User: Which surface does this nanobody cover on its target, a DUF2282 domain-containing protein from Gammaproteobacteria?

Target: MNLIKTAAAATLLIVSAGSFAAKPTSIVFKGNSETADGTPFAEYTVKCSNGKQMPLTAWDKRRKWCVGEASAENCEKKQIKAAKEACDAA

Starting nanobody: ELQLVESGGGLVQAGGSLTVSCAASGYGFSVFEYHWSRQAPGKERELVATISSNGSTYYADTVKGRFTISRDNAKNTLYLQMNSLKPEDTAMYYCARRKLFGSGGYYWGQGTQVTVSG

Computed backbone of the complex, before any changes:
Amino acid sequence: MNLIKTAAAATLLIVSAGSFAAKPTSIVFKGNSETADGTPFAEYTVKCSNGKQMPLTAWDKRRKWCVGEASAENCEKKQIKAAKEACDAA
Amino acid sequence: ELQLVESGGGLVQAGGSLTVSCAASGYGFSVFEYHWSRQAPGKERELVATISSNGSTYYADTVKGRFTISRDNAKNTLYLQMNSLKPEDTAMYYCARRKLFGSGGYYWGQGTQVTVSG
Repeated sequence: MNLIKTAAAATLLIVSAGSFAAKPTSIVFKGNSETADGTPFAEYTVKCSNGKQMPLTAWDKRRKWCVGEASAENCEKKQIKAAKEACDAA
Repeated sequence: ELQLVESGGGLVQAGGSLTVSCAASGYGFSVFEYHWSRQAPGKERELVATISSNGSTYYADTVKGRFTISRDNAKNTLYLQMNSLKPEDTAMYYCARRKLFGSGGYYWGQGTQVTVSG
């Protein structure tokens, strides 16, 4: 018995909207603070090229930079790399 | 333009429970600290609970042990679970996020009314 396969080649036109990642334009120190258990950290705000503002947290005498308010996640050794990650998320 | 929309308020009997929600329609929900505040008639707005980006929480003494703040980063939603409700918990409940630049201030929602009878 013949097997008729109708292969409908549906050409899916996926229109990818070009996405331009925001870049850090300034990084502004906001102040020093500490966690409830006394671990010191510093707060920074990143201004991004799309006008958005993202928080950075610096730990370990500014040797570790994490995206978020009092965040220990999404961390980098270099401030500028963390700022770039922050603006990508913006 | 961050928008914060609270929901879930209503009338509840003393001793009951209620959960209010806040939908955030801005960027970067997971990286920000969020707050619940409330304002009873004739009183100043007061902080109720705070949740940091890493999930750490703070509660006002008046609600500690009865209220739980939480967040769902996948849904961009903040919650306040309120148990053992008392008439003095009657207030308009607001979610808020701190402004990062300038001398301070908050983005506020329009609030959701919680009324505790009994």

Expert: It covers strands bearing target Lys30, Glu43, Thr45 and Lys52 through Pro55, plus a loop bearing Glu69. The binder mainly uses Tyr27 and Val31 through Glu33 in CDR1, Ser53 in CDR2, and Arg98, Leu100 and Phe101 in CDR3. Numbering is sequential along each chain. All structures and binding changes are computed, with no confirmation by measurement.

User: Call the best design at each point the parent sequence. In the first trial, is there any binding benefit from Tyr27→Glu + Phe101→Tyr?

Expert: None, it's a large predicted liability. Binder Tyr27 lies against target Lys52, Gln53 and Met54 and hydrogen-bonds to the Gln53 backbone, while binder Phe101 also touches Gln53. The variant has no reliable placement, and the replacements' effects can't be separated.

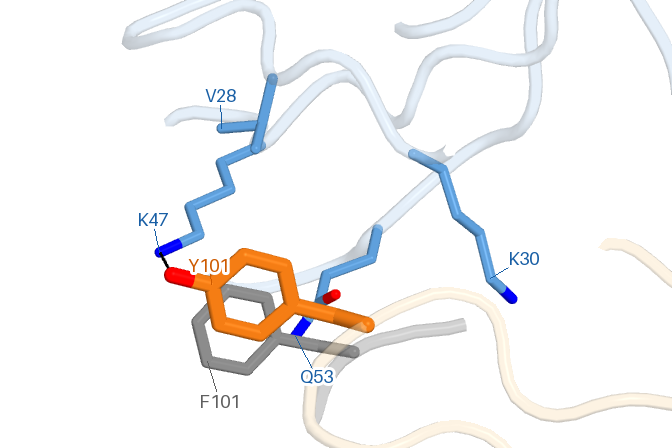
Phe101→Tyr, with the old side chain gray, the new one orange, and target Lys30, Lys47 and Gln53 blue. Each close-up shows one of several predicted models, with close polar atoms joined by dashes; the text follows the consensus of the predictions, so the two can differ.

User: Rate Tyr27→Val + Phe32→Leu for binding.

Expert: Very harmful, by prediction. Binder Phe32 rests on target Pro55. Both replacements stay hydrophobic but give up aromatic rings, so shape may matter, though no dependable complex emerges to show it.

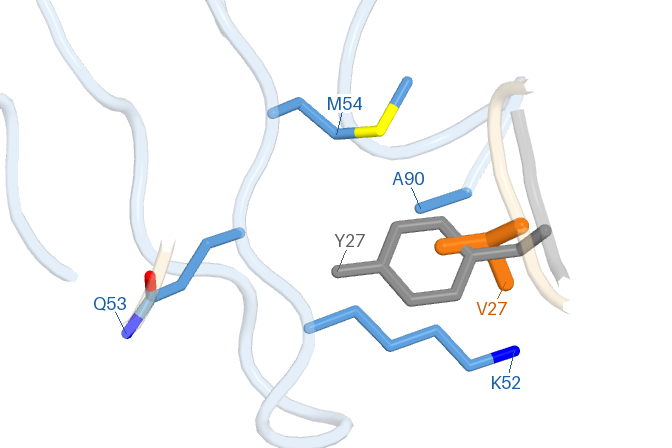
Tyr27→Val, overlaid on the parent's pose, near target Lys52, Gln53 and Met54.

User: Where does Tyr27→Glu + Glu33→His stand relative to the parent sequence?

Expert: Far behind, as predicted. Binder Glu33 touches target Glu69 and makes a backbone hydrogen bond to it. The new contacts are uncertain, and losing binder Tyr27 obscures the histidine's effect.

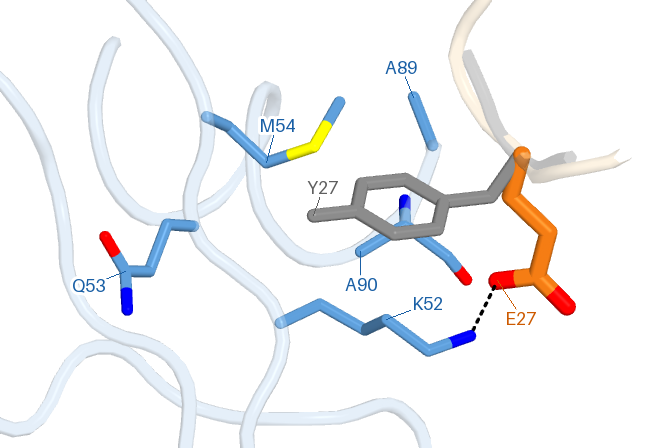
Tyr27→Glu beside target Lys52, Gln53 and Met54.

User: Is Val31→Gly an upgrade or a downgrade?

Expert: A large predicted downgrade, without a convincing bound arrangement. Binder Val31 nestles against target Met54 and Pro55, and its backbone hydrogen-bonds to that of target Glu69. Glycine removes the hydrophobic side chain and may also loosen the loop.

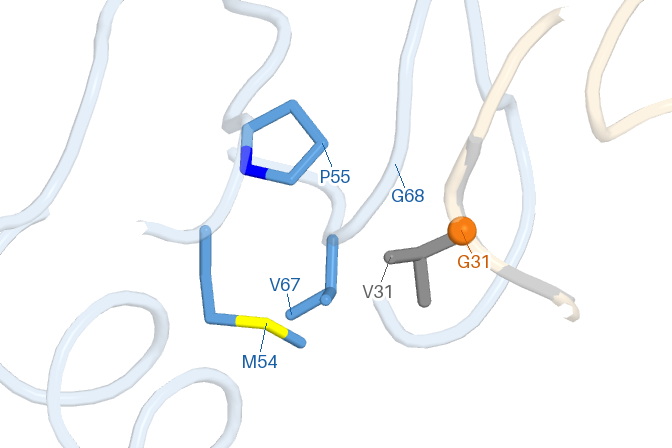
Val31→Gly, overlaid on the parent's pose, near target Met54 and Pro55.

User: Any benefit from Arg98→Lys + Phe101→Leu?

Expert: None, predicted binding falls sharply. Binder Arg98 forms salt bridges with target Glu43 and Glu69. Lysine keeps the charge but may not span both acids, while leucine removes the ring beside target Gln53. The variant can't be placed reliably, and either change could be responsible.

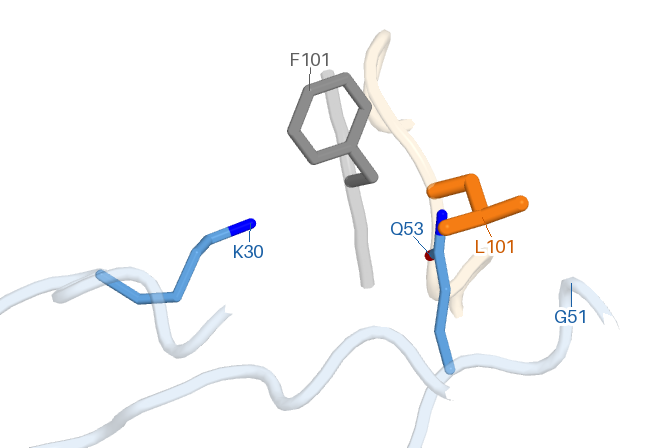
Phe101→Leu, overlaid on the parent's pose, near target Lys30, Gly51 and Gln53.

User: How do you rate Tyr27→Asn?

Expert: Very harmful in the prediction, which finds no trustworthy fit. This trial isolates the position: asparagine can hydrogen-bond, but is probably too short to reproduce tyrosine's coverage of target Lys52 through Met54.

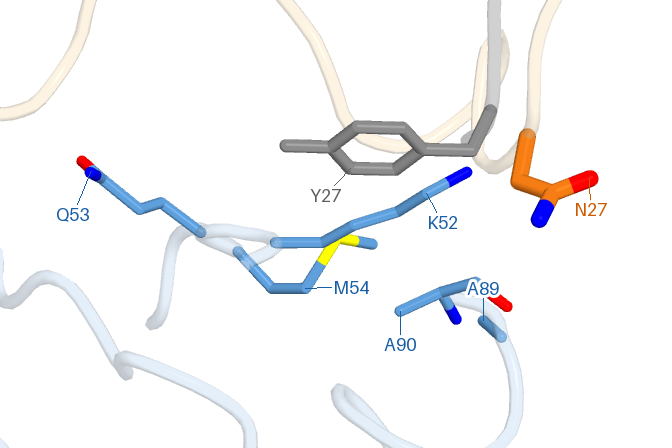
Tyr27→Asn beside target Lys52, Gln53 and Met54.

User: Where does Glu33→Ala + Ser52→Thr stand?

Expert: Ahead in predicted binding, so it becomes the parent sequence. Binder Ala33 keeps the packing and backbone hydrogen bond with target Glu69, which binder position 52 only grazes before and after. Binder Phe101 gains contact with target Lys47. Removing an acid beside another acid plausibly relieves repulsion, but neither replacement is tested alone.

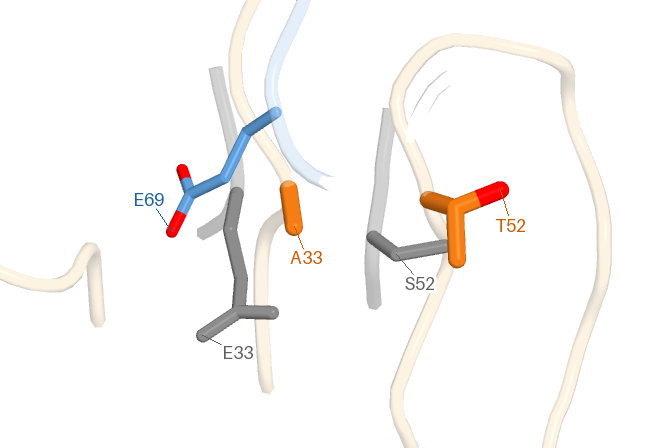
Glu33→Ala + Ser52→Thr beside target Glu69.

User: Is Tyr27→Arg + Val31→Ile an upgrade or a downgrade?

Expert: A steep predicted downgrade, with the binding geometry unresolved. Both original residues touch target Met54. Arginine replaces a ring with a flexible charged chain, and isoleucine adds bulk; either might disturb that patch.

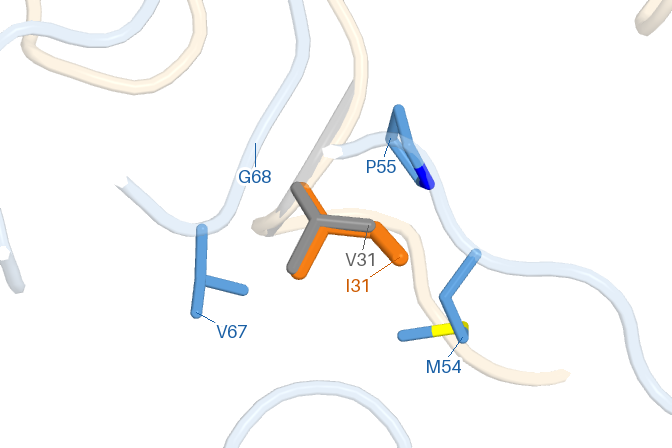
Val31→Ile, overlaid on the parent's pose, near target Met54, Pro55 and Val67.

User: Does Asn54→Tyr bring any benefit?

Expert: No real benefit or harm is predicted, so the parent sequence stays. Tyrosine keeps asparagine's contact with target Glu73 and adds Ser71, and other binder residues gain packing too. However, target Glu69 loses interactions with binder Ala33, Ser53 and Arg98, including the salt bridge, so gains and losses may cancel.

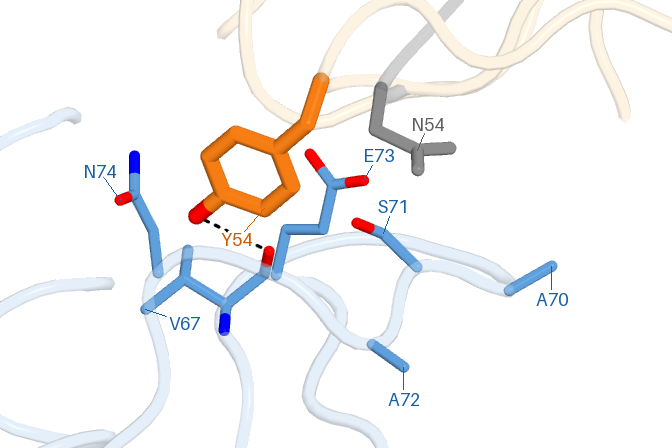
Asn54→Tyr beside target Ser71 and Glu73.

User: Rate Tyr27→His + Asn54→Arg.

Expert: Very harmful, according to the prediction. Arginine might seem suited to target Glu73, which binder Asn54 touches, but histidine shrinks the ring lying on target Lys52 and Met54. No credible complex shows what either does.

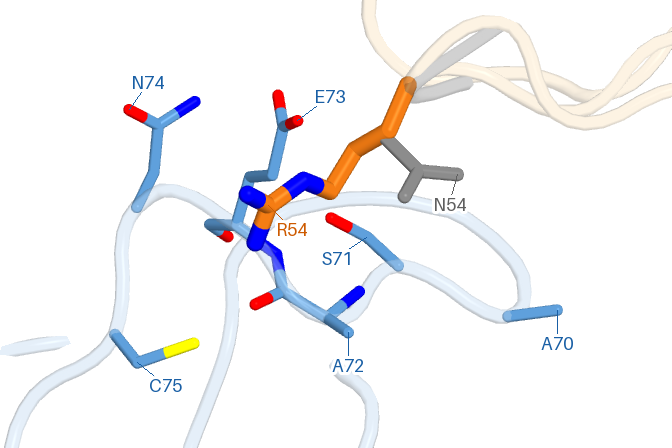
Asn54→Arg, overlaid on the parent's pose, near target Ser71 and Glu73.

User: Where does Phe101→Glu stand against the parent sequence?

Expert: Ahead, by prediction, and it is carried forward. The phenylalanine leans on target Lys47, whereas glutamate merely brushes target Gln53. These contacts don't explain the gain, though a negative charge may suit nearby target Lys30 and Lys47.

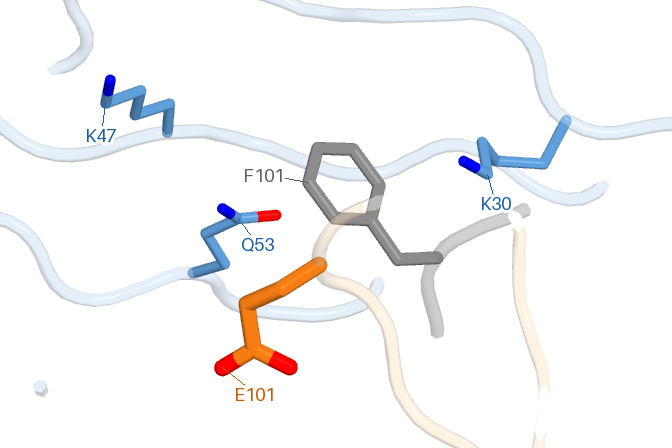
Phe101→Glu beside target Lys30, Lys47 and Gln53.

User: Upgrade or downgrade for Ala33→Tyr + Arg98→Asn?

Expert: A predicted downgrade. Binder Tyr33 keeps the interactions with target Glu69 and adds Ala70, but binder Asn98 hardly reaches Glu69, and the salt bridges vanish. Other contacts shift both ways. Lost charge pairing is a plausible cause, though it isn't isolated.

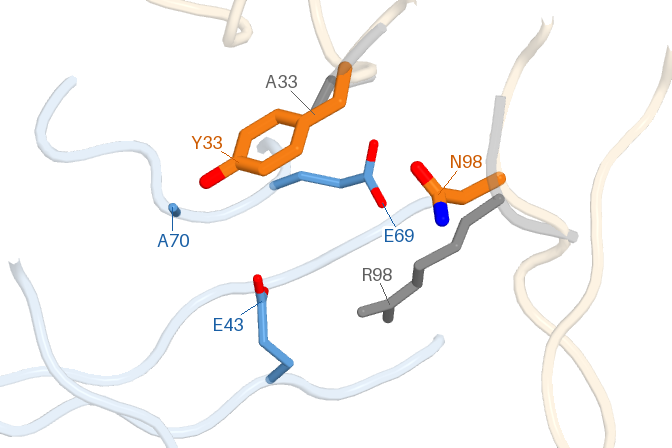
Ala33→Tyr + Arg98→Asn beside target Glu43, Glu69 and Ala70.

User: Any binding benefit from Ser53→Thr?

Expert: Yes, a predicted benefit, and it joins the parent sequence. Binder Ser53 hydrogen-bonds to the backbone of target Glu69, while threonine packs against that residue instead. Its extra methyl group may give a closer fit that outweighs the lost bonds.

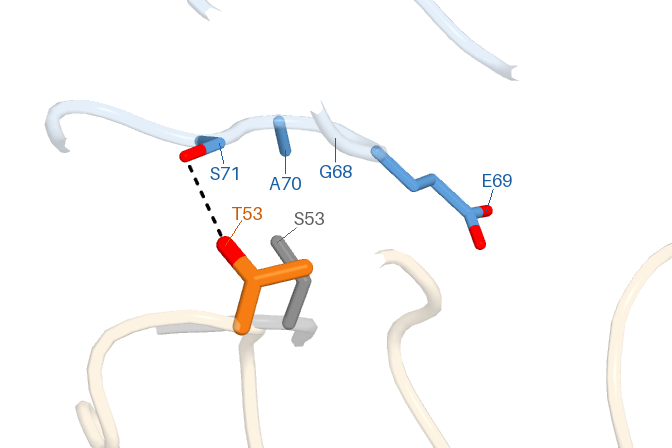
Ser53→Thr beside target Gly68, Glu69 and Ala70.

User: How does Thr53→Phe rate?

Expert: Very harmful to predicted binding. Threonine's contact with target Glu69 gives way to an uncertain placement. A site that accepts serine and threonine probably lacks room for a phenyl ring.

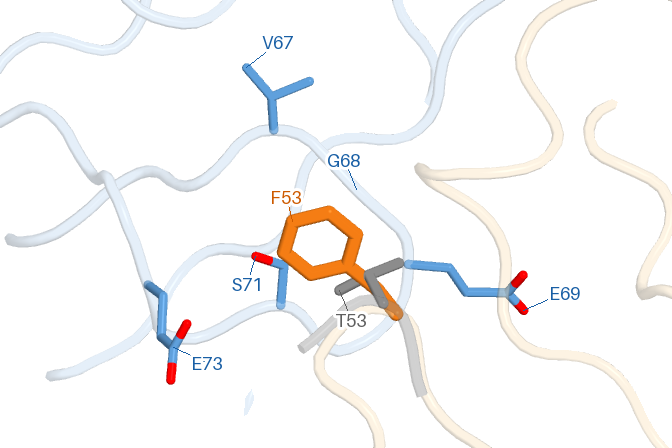
Thr53→Phe beside target Val67, Glu69 and Ser71.

User: Where does Phe32→Asp land?

Expert: Far behind the parent sequence in the prediction, with no well-defined complex. Aromatic rings pack well on proline, as binder Phe32 does on target Pro55. Aspartate gives up that surface and may also repel target Glu69.

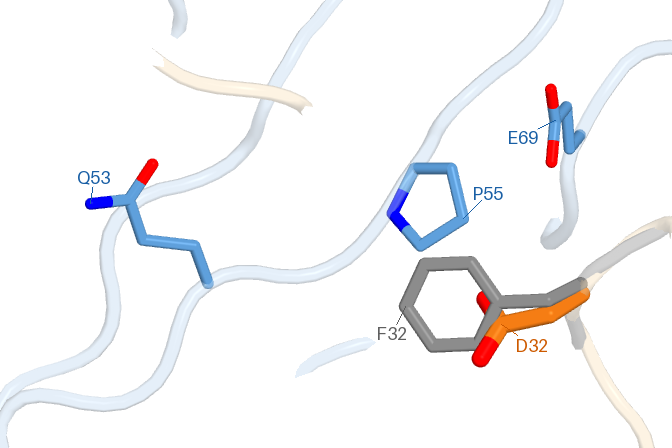
Phe32→Asp, overlaid on the parent's pose, near target Gln53, Pro55 and Glu69.

User: Is Leu100→Pro an upgrade or a downgrade?

Expert: A predicted downgrade. Binder Leu100 packs across target Thr45, Gln53, Met54 and Pro55, but proline retains only the Gln53 packing. It keeps a backbone hydrogen bond to target Lys30 and adds one to Thr45, apparently too little compensation.

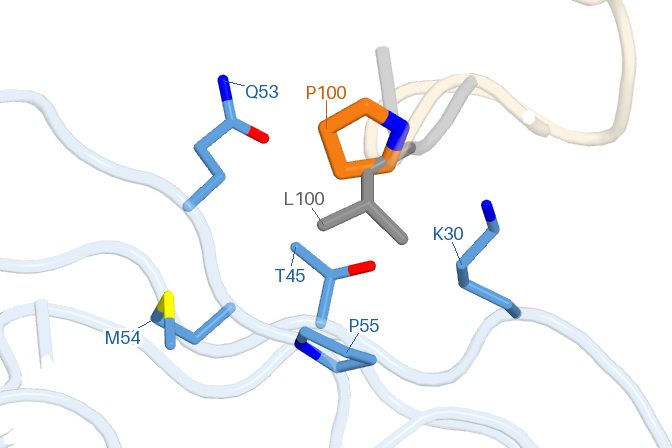
Leu100→Pro beside target Lys30, Thr45, Gln53 and Pro55.

User: Any benefit from Asn54→Ser + Leu100→Phe?

Expert: Yes, a predicted benefit, and both enter the parent sequence. Binder Phe100 lies against target Lys30, Pro55 and Glu69, and its backbone hydrogen bond moves from Lys30 to Thr45. Binder Ser54 largely withdraws from target Glu73, while binder Glu101 settles against target Gln53. The ring may link strands and loop better than leucine, but the credit belongs to the pair.

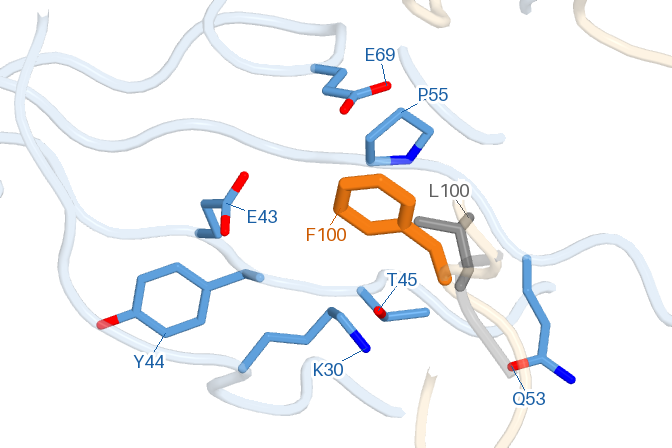
Leu100→Phe beside target Lys30, Thr45, Pro55 and Glu69.

User: Rate Tyr27→Arg on its own.

Expert: Harmful, the prediction says. Arginine leaves target Lys52 through Met54 for the target's C-terminus, touching Ala89 and Ala90 and hydrogen-bonding to the backbones of Asp88 and Ala90. Binder Phe32 gains target Met54, but binder Phe100 loses its hold on target Lys30 and Thr45. The new contacts seem a poor exchange.

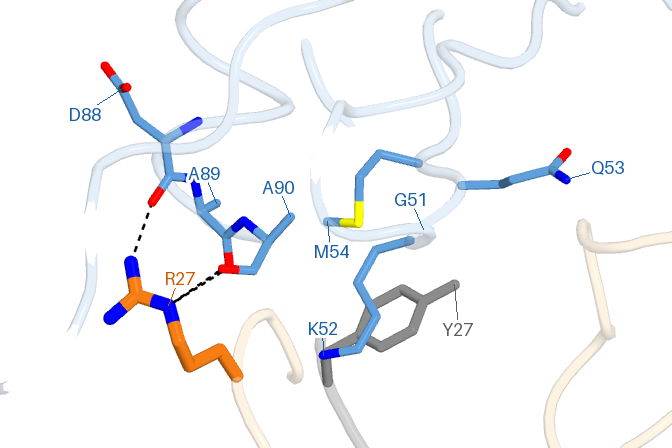
Tyr27→Arg with target Lys52 through Met54 and Asp88 through Ala90.

User: Where does Tyr27→Phe + Phe100→Pro stand?

Expert: Far behind in predicted binding, and without a reliable pose. Binder Phe27 lacks the hydroxyl that probably bonds to the backbone of target Gln53, and proline removes the ring on target Pro55. Proline already fares worse than leucine there, so the hydroxyl alone can't be blamed.

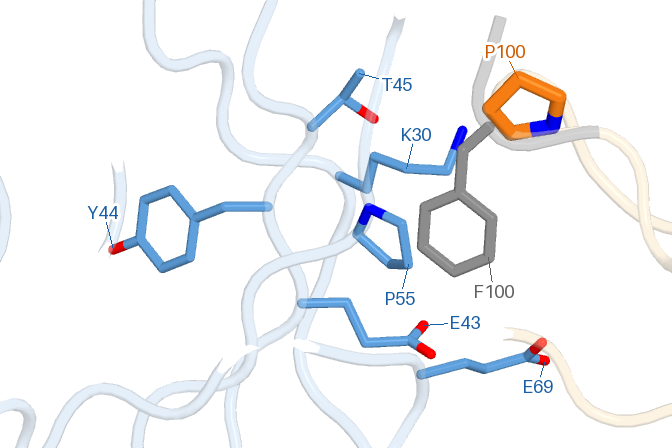
Phe100→Pro, overlaid on the parent's pose, near target Lys30, Thr45, Pro55 and Glu69.

User: Which design ranks best overall?

Expert: The one carrying Glu33→Ala + Ser52→Thr + Ser53→Thr + Asn54→Ser + Leu100→Phe + Phe101→Glu. It is predicted to bind far better than the start, with a confidently modelled interface.

Its sequence: ELQLVESGGGLVQAGGSLTVSCAASGYGFSVFAYHWSRQAPGKERELVATITTSGSTYYADTVKGRFTISRDNAKNTLYLQMNSLKPEDTAMYYCARRKFEGSGGYYWGQGTQVTVSG

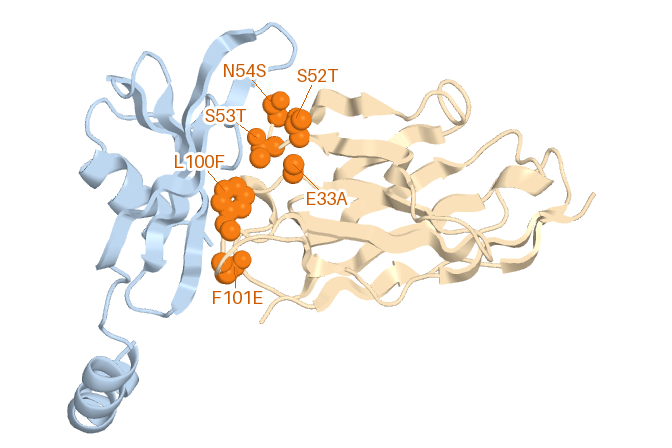
The whole final complex, with the target pale blue, the binder pale orange and side chains that differ from the start as orange spheres.

User: What does this target want from a binder?

Expert: The predictions favor aromatic and hydrophobic cover over target Lys52 through Pro55, supplied by binder Tyr27, Val31, Phe32 and Phe100. Every variant lacking Tyr27 falls behind. They also favor binder Arg98 bridging target Glu43 and Glu69, with small, uncharged binder Ala33 and Thr53 beside Glu69 and backbone hydrogen bonds from CDR1 holding that target loop. At binder position 101, near the target's lysines, glutamate is preferred to phenylalanine. Support for binder Ala33, Arg98 and Phe100 comes only from paired replacements, so it is less direct.

On the binder, the predictions argue against asparagine or arginine at 27, glycine at 31, aspartate at 32, a bulky ring at 53 and proline at 100. Added contacts at the edges do not appear to make up for giving away the central packing or charge pairing.